# Editing a minibinder against an Agaricomycetes LCCL domain-containing protein

Target sequence: MAVPAELTVLDISGKYVMNKTLSDSRTDTILQLEGVSWLKRKAVGLGTVTLSIKHYKNEDGVEHIDIDQTLTGGIQGASELRTLQWKGQEDEHPLFGAVIGKSRRVKAEELDIAFLQSDWTADTLEHGLIQAYIESNTVKSRTTWIANQTWGIEVINGERRYVRHVKFTGPKGEDIEAKFVYDYVGPL

Starting binder: LSEEERRRALLALVLFFPQHFPEFEEDLEELEEEFDEDDPDDDPDLFEELLKLFKKHRSSLYKFRPYFYDRDVYRVFKDDILRSQ

Structure prediction before any mutation:
């Protein structure tokens, strides 16, 4: 479903499920290039993952995005705590292993990758994108990849939707530019 | 839970729990090595092997409790493993 009319990239709080029909079909390929075992890829493909996103500023004015996953059957999945300070944060992800992530709010014109800059709504461009830059922690994971992402609101089939643009660089220089489109399923 | 929902719940647990006790993680890695990566289906042998794995570690099933938001789902999951032949 579309996001509520008042929802903008300034506050993406809510519950979301990825829309597989509207999203790039290469999800499994990207997961494989990230080193996710086939058993874990099978589990992802068979389950439904609901994202519960809490987007807020703390008392110091620092923007936070907290994401909790809920899997089929009410099982708690991964949790991601992002601060939009563009500082590398090491983490151990249950799917991706050791990663280093950094996030920020950024105006599209400050980026130099067309796929990450384009197709956003005017209000998204005005407020600025959320950039989520995630890479393998190669020393620990023994692989090398980058998922450079921008998040915002885009019109898909005439409806405002939460969308992630992902420029993925794989371990052998694979280059995949993919959109992942979400259904809004309710407030927190 | 339906049979399919139970299967999906068991498969989902692979994502999030093996690092909590190393013995389960070791058994899971061995299981992954036995299956052909090119076999794309809901293999009944895989589901059966996962059930055997959970039964082998039945005294540690309580370690999965915090990851179930629905207390009734956890109880059904646990009871099914303890009662399964």
């Amino acid at each position: 479903m579309a996001v509520p009319a008042e929802l903008t990239v300034l506050d993406i709080s809510g519950k979301y499920v990825m829309n597989k029909t509207l999203s790039d079909s290469r999800t499994d390929t990207i997961l494989q290039l990230e080193g996710v075992s086939w058993l874990k890829r099978k589990a992802v493909g068979l389950g439904t993952v609901t994202l519960s996103i809490k987007h807020y500023k703390n008392e110091d004015g620092v923007e936070h995005i907290d994401i909790d996953q809920t899997l089929t059957g009410g099982i708690q999945g991964a949790s991601e705590l992002r601060t939009l300070q563009w500082k590398g944060q090491e983490d151990e992800h249950p799917l991706f292993g050791a990663v280093i992530g950094k996030s920020r709010r950024v105006k599209a014109e400050e980026l130099d990758i067309a796929f990450l800059q384009s197709d956003w709504t005017a209000d998204t461009l005005e407020h600025g994108l959320i950039q989520a830059y995630i890479e393998s922690n190669t020393v620990k994971s023994r692989t090398t990849w980058i998922a450079n992402q921008t998040w915002g609101i885009e019109v898909i089939n005439g409806e405002r939707r939460y969308v992630r643009h992902v420029k993925f660089t794989g371990p052998k220089g694979e280059d995949i530019e993919a959109k992942f489109v979400y259904d809004y399923v309710g407030p927190l | 839970l339906s049979e399919e929902e139970r299967r999906r719940a068991l498969l989902a647990l692979v994502l999030f729990f093996p690092q909590h006790f190393p013995e389960f993680e070791e058994d899971l890695e061995e299981l992954e090595e036995e299956f052909d990566e090119d076999d794309p289906d809901d293999d009944p042998d895989l589901f059966e092997e996962l059930l055997k794995l959970f039964k082998k570690h039945r005294s540690s099933l309580y370690k999965f409790r915090p990851y179930f938001y629905d207390r009734d789902v956890y109880r059904v999951f646990k009871d099914d493993i303890l009662r399964s032949q």

The site on this LCCL domain-containing protein spans a helical stretch including W38, L39, K40, K42, A43 and L46, strand residues such as L71, T72 and I75, and loop residues including S37, G73, P94 and L95. All structures and binding effects here are calculated and would need testing in the laboratory. The 85-residue starting binder is the first lead.

## F16Y, L28K, E37A, Y69H

Binder F16 grazes target L71, Q76 and G77, L28 packs against target L39, E37 meets target W38 and R41, and Y69 rests on target G74. Predicted binding is reduced, and no reliable pose emerges. Placing lysine's charge against a leucine may contribute.

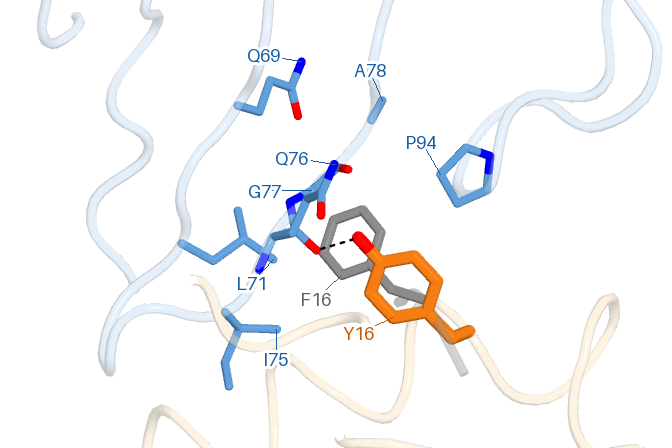
F16Y near target L71, Q76 and G77, with the old side chain gray, the new one orange and target residues blue. These views use one predicted model apiece and draw its polar contacts as dashes; the description keeps to bonds found in a majority of the models.

## E32D, E37D, F68L

Binder E32 hydrogen-bonds to target S37, E37 forms a salt bridge with target R41, and F68 lies against target I75. These edits are expected to hurt, and the pose becomes uncertain. Aspartate keeps the charge but may lack the reach needed at position 32.

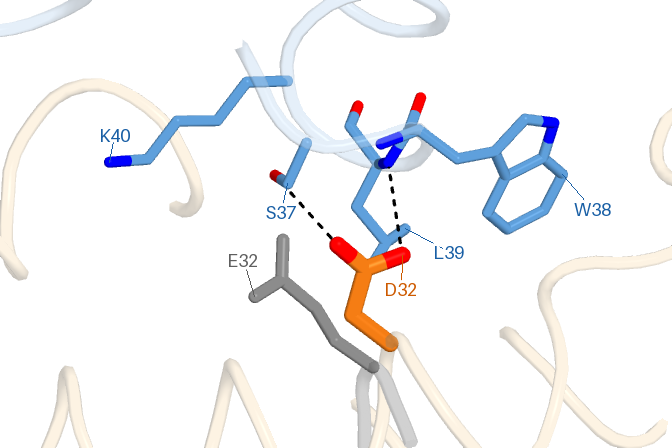
E32D beside target S37, W38, L39 and K40.

## A9Q, L15I, L46H

Binder A9 brushes target I75, L15 sits among target K40, A43, V44 and L95, and binder L46 covers target W38 and L39. Computed binding goes down. I15 trades V44 for target L71, while H46 only skims W38, so lost hydrophobic cover is a plausible cause.

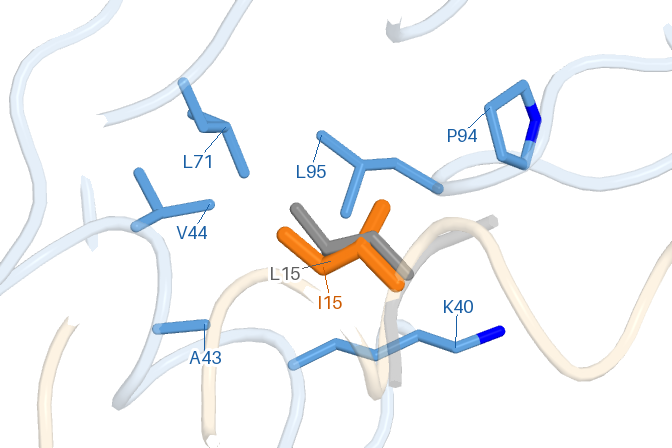
L15I among target K40, A43, V44, L71 and L95.

## L11N, E32K, F35L, Y67E

Binder L11 packs against target L39 and A43, E32 bonds to target S37, F35 meets target W38, and Y67 skims target G74 through Q76. The predicted effect is strongly negative, with no dependable pose. Adding polarity at a hydrophobic contact and reversing E32's charge could both be costly.

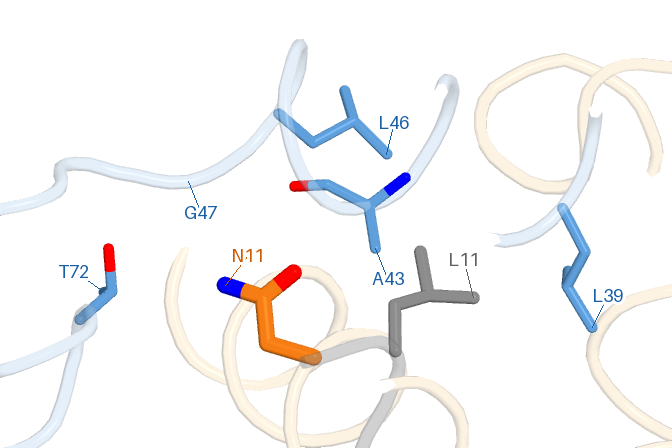
L11N near target L39, A43 and L46, with the variant laid onto the earlier pose.

## R8S, D36S

Binder R8 leans on target L46 and hydrogen-bonds to its backbone, while D36 has no steady contact. Predicted binding is improved, making this the current lead. S8 only brushes target L46, S36 grazes target W38, and binder D41 gains a salt bridge with target K42. That pairing may outweigh the lost arginine contacts.

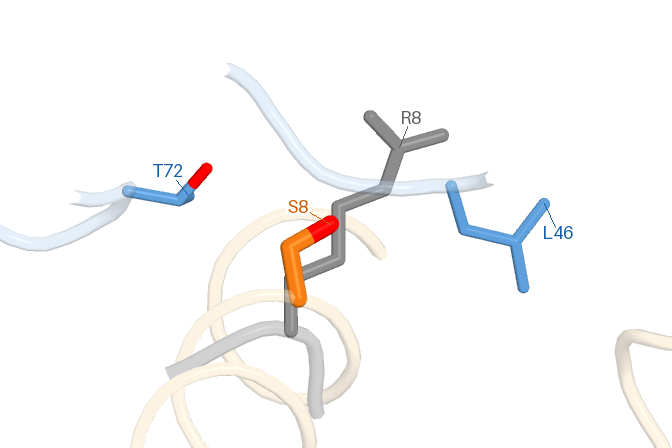
R8S beside target L46 and T72.

## H20R, Y67R

Binder H20 has no stable partner, and Y67 lightly touches target G74 through Q76. Predicted binding is essentially unchanged, so the lead stays. Neither arginine engages the target, suggesting that the tyrosine's glancing contacts matter little.

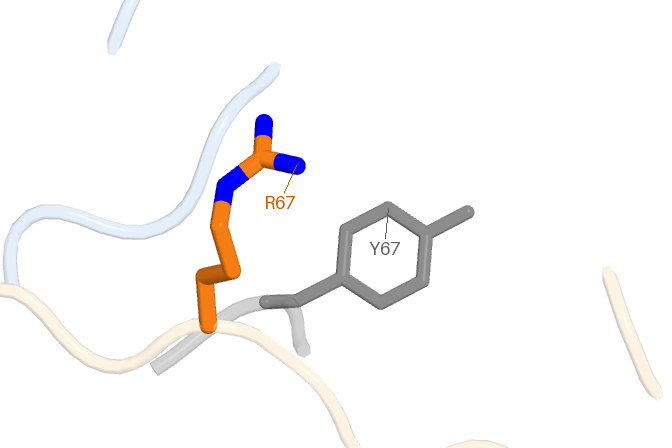
Y67R, with the old binder laid onto the new pose and no target residue close enough to draw.

## Q19A, H20R, D70N

Binder Q19 rests on target P94, H20 is unengaged, and D70 grazes target G74. Computed binding holds about level, and the edits are dropped. A19 loses P94, and N70 meets target G73 as binder V73 leaves it, so these peripheral changes may be minor or offsetting.

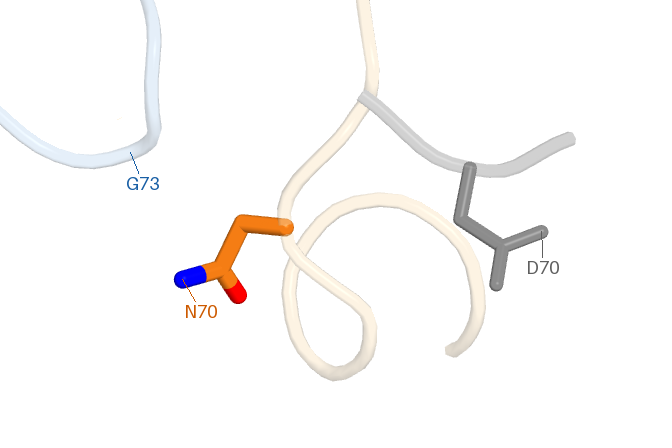
D70N beside target G73, with the old binder laid onto the new pose.

## Q19F, F64M, D70Q

Binder Q19 contacts target P94, F64 has no lasting contact, and D70 skims target G74. The predicted effect is roughly neutral, leaving the lead in place. F19 keeps P94, Q70 reaches target G73, and binder F16 and V73 gain packing on target Q76 and I75, respectively. Extra contacts need not bring a predicted gain.

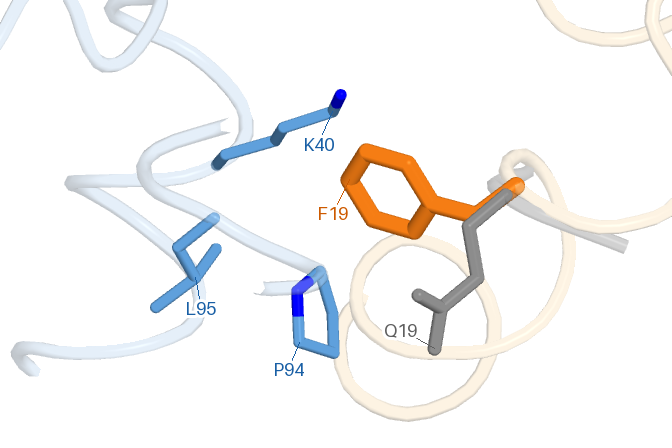
Q19F near target K40, P94 and L95.

## A12P, P18H

In the binder's first helix, A12 brushes target T72 and I75, and P18 brushes target K40. The pair is expected to hurt. H18 packs against K40 and hydrogen-bonds to the target P94 backbone, but binder V73 loses target G73. Proline cannot donate a backbone hydrogen bond, so P12 may strain the helix.

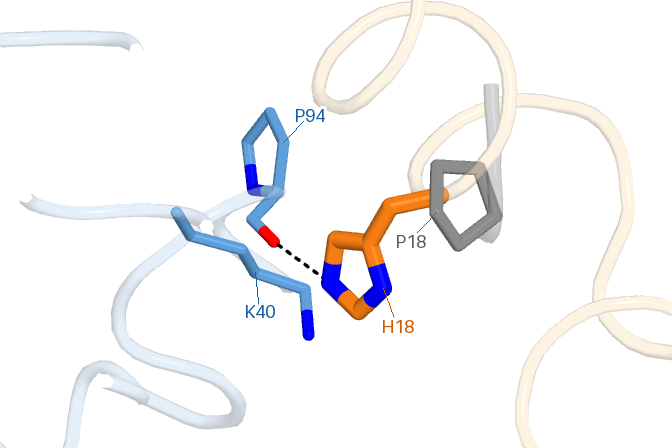
P18H beside target K40 and P94.

## P18S, E34K, D70N

Binder P18 and D70 lightly touch target K40 and G74, respectively, while E34 has no steady partner. Computed binding goes up sharply, and this becomes the current lead. S18 still grazes K40, K34 stays unengaged, and N70 meets target G73, which hardly explains the gain. D70N appeared earlier in a neutral design, so relief of helix strain by P18S, or the charge reversal at 34, may matter more.

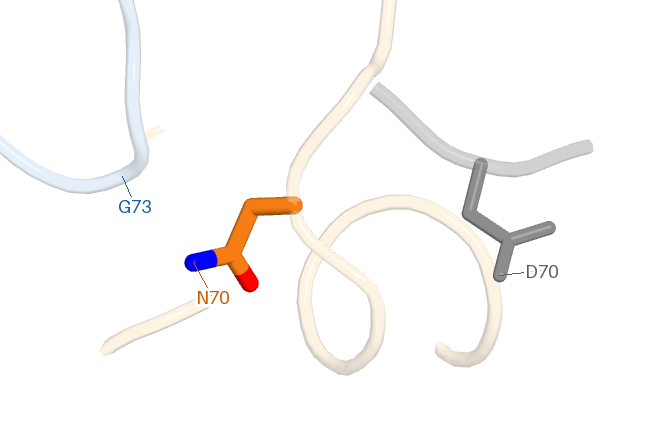
D70N beside target G73, with the old binder laid onto the new pose.

## A9I, V14L, E37P, R83N

In the current lead, binder A9, V14 and R83 lack steady contacts. E37 meets target W38 and R41 but also lies near the like-charged target D28. The predicted effect is positive, and the edits are kept.

I9 brushes target T72 and I75, L14 reaches target L39, and binder S8 hydrogen-bonds to target T72 and the target L46 backbone. P37 retains W38 while shedding both salt bridge and repulsion, and binder D41 loses target K42. Added packing may drive the gain, since removing the charge at 37 also featured in an unfavorable design, with E37A.

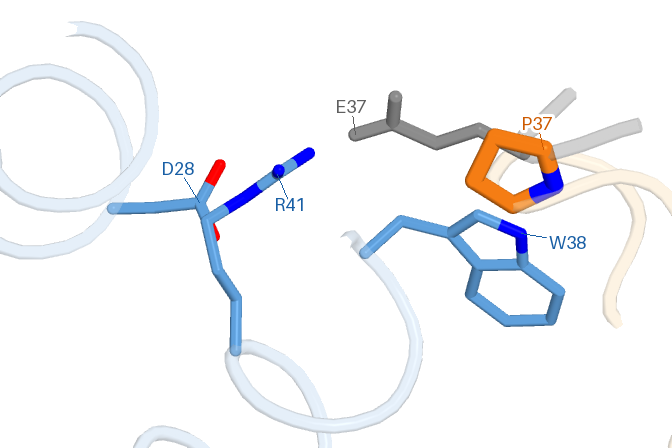
E37P near target D28, W38 and R41.

## L11R, E32I, D43H

Binder L11 nestles among target L39, K42, A43 and L46, E32 hydrogen-bonds along target S37 through L39, and D43 pairs with target K42. Predicted binding is greatly reduced, and the binder cannot be placed with confidence. Arginine likely suits the hydrophobic patch poorly, and isoleucine's side chain cannot hydrogen-bond.

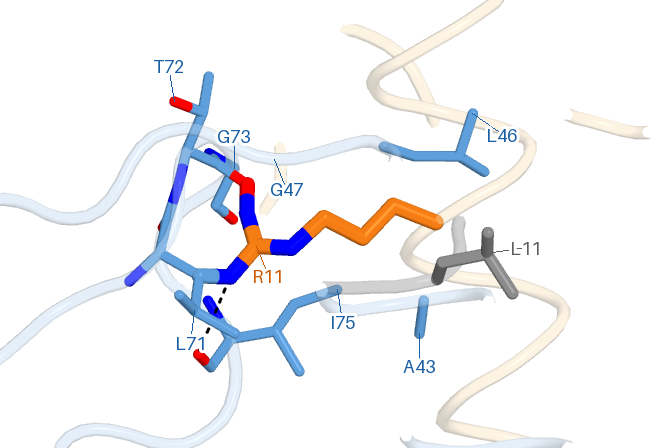
L11R near target A43, L46, L71 and T72.

## L1M, D80E

Neither binder L1 nor D80 makes steady target contact. Predicted binding is about the same, and the lead stands. Both replacements are conservative and remain unengaged, which probably explains the result.

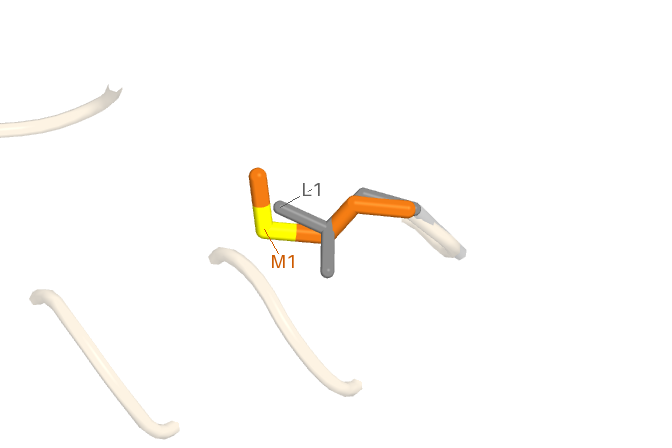
L1M, with no target residue close enough to draw.

## E25N, L28V, D80E

Binder E25 forms a salt bridge with target K40, L28 packs against target L39 and K40, and D80 is unengaged. The edits are expected to help, giving a new lead. N25 hydrogen-bonds to K40, and V28 only grazes L39. Binder D41 replaces D43 as the partner of target K42 and meets target L46, while binder L46 loses target W38 and K42. The smaller side chains may let the binder settle differently, though the contacts offer no clear explanation.

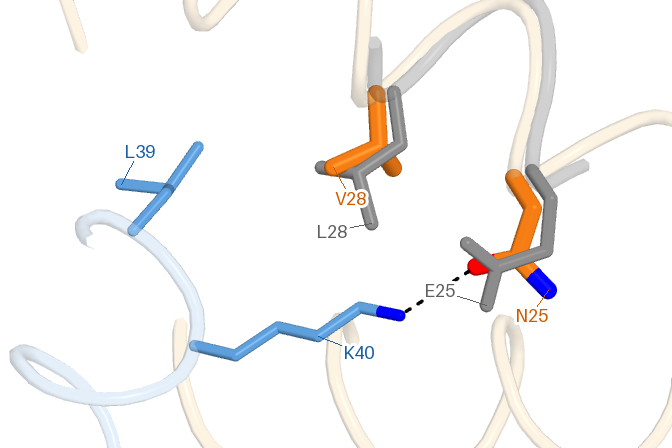
L28V and E25N beside target L39 and K40.

## L11Y, L31A

Binder L11 contacts target L39, K42 and A43, and L31 also presses on L39. Computed binding goes down steeply. Y11 additionally reaches target W38 and L46, but A31 loses contact, and hydrogen bonds from binder N25 to target K40 and from E32 to target S37 and W38 disappear. The bulky ring may displace the binder while alanine leaves a gap.

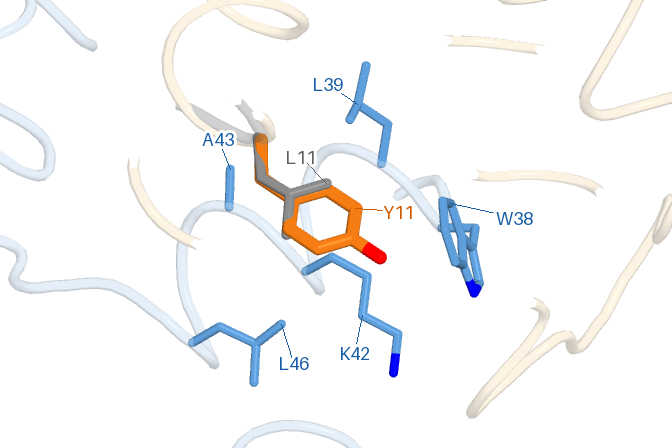
L11Y among target W38, L39, K42, A43 and L46.

## E32L, F35E, D39Y, F68I

Binder E32 bonds along target S37 through L39, F35 lies on target W38, D39 skims target K42, and F68 covers target I75. This design is expected to hurt considerably. L32 keeps only W38 packing, Y39 brushes W38, and E35 and I68 disengage. Binder S8 and N25 also lose hydrogen bonds. Removing polar anchoring and aromatic packing together is the likely cause.

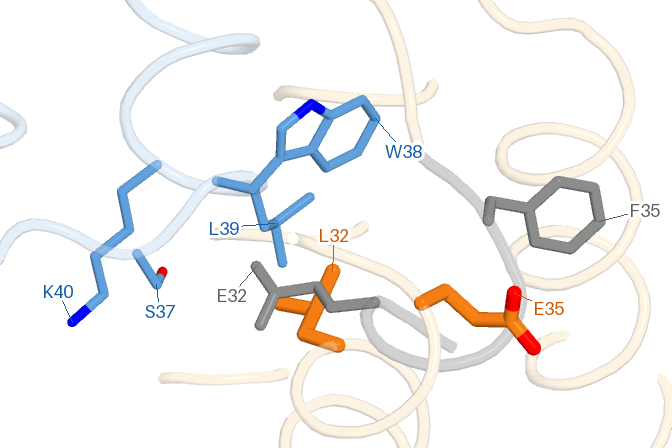
E32L and F35E near target S37, W38, L39 and K40.

## H20R, E23A, D27S

Binder H20, E23 and D27 have no persistent target contacts. Computed binding barely moves, so the lead is retained. R20 grazes target Q76 and binder L46 regains target W38, but the edited positions seem peripheral.

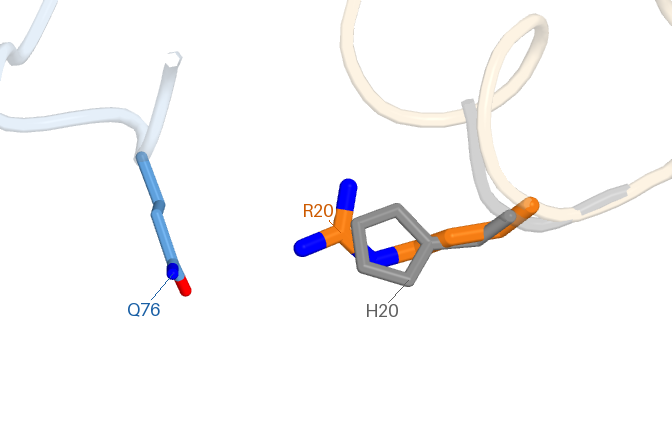
H20R near target Q76.

## The final design

The best design combines R8S, A9I, V14L, P18S, E25N, L28V, E34K, D36S, E37P, D70N, D80E and R83N. Its predicted binding is greatly improved over the start, with a confidently modelled interface.

Final binder: LSEEERRSILLALLLFFSQHFPEFNEDVEELEEKFSPDDPDDDPDLFEELLKLFKKHRSSLYKFRPYFYNRDVYRVFKDEILNSQ

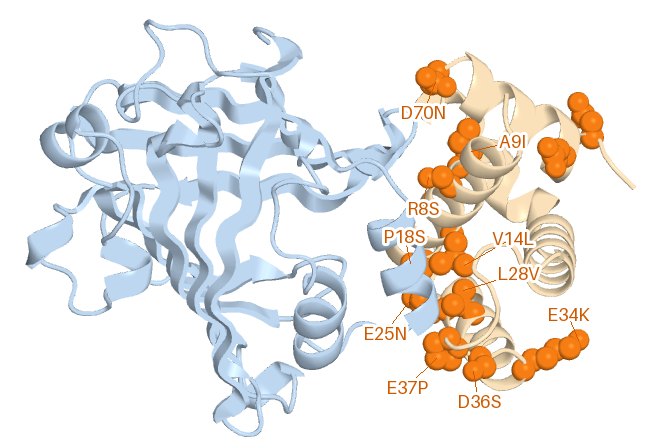
The final complex, with the target pale blue, the binder pale orange and changed side chains as orange spheres.

## What this target wants

The predictions favor hydrophobic cover of target L39 by binder leucines 11, 14, 31 and 46, with L15 against target A43, L71 and L95. They favor F35 and P37 on target W38, and A12, L13, F16 and F68 around target I75.

Polar contacts frame this packing. Binder E32 hydrogen-bonds to target S37 and the neighboring backbone, S8 to target T72 and the L46 backbone, and N25 to target K40, while D41 pairs with target K42.

The predictions argue against polar, charged or bulky replacements for L11, any tested replacement for E32, loss of the rings at 35 and 68, and proline at 12 or 18 in the first helix. Because edits came in groups, each preference remains an inference.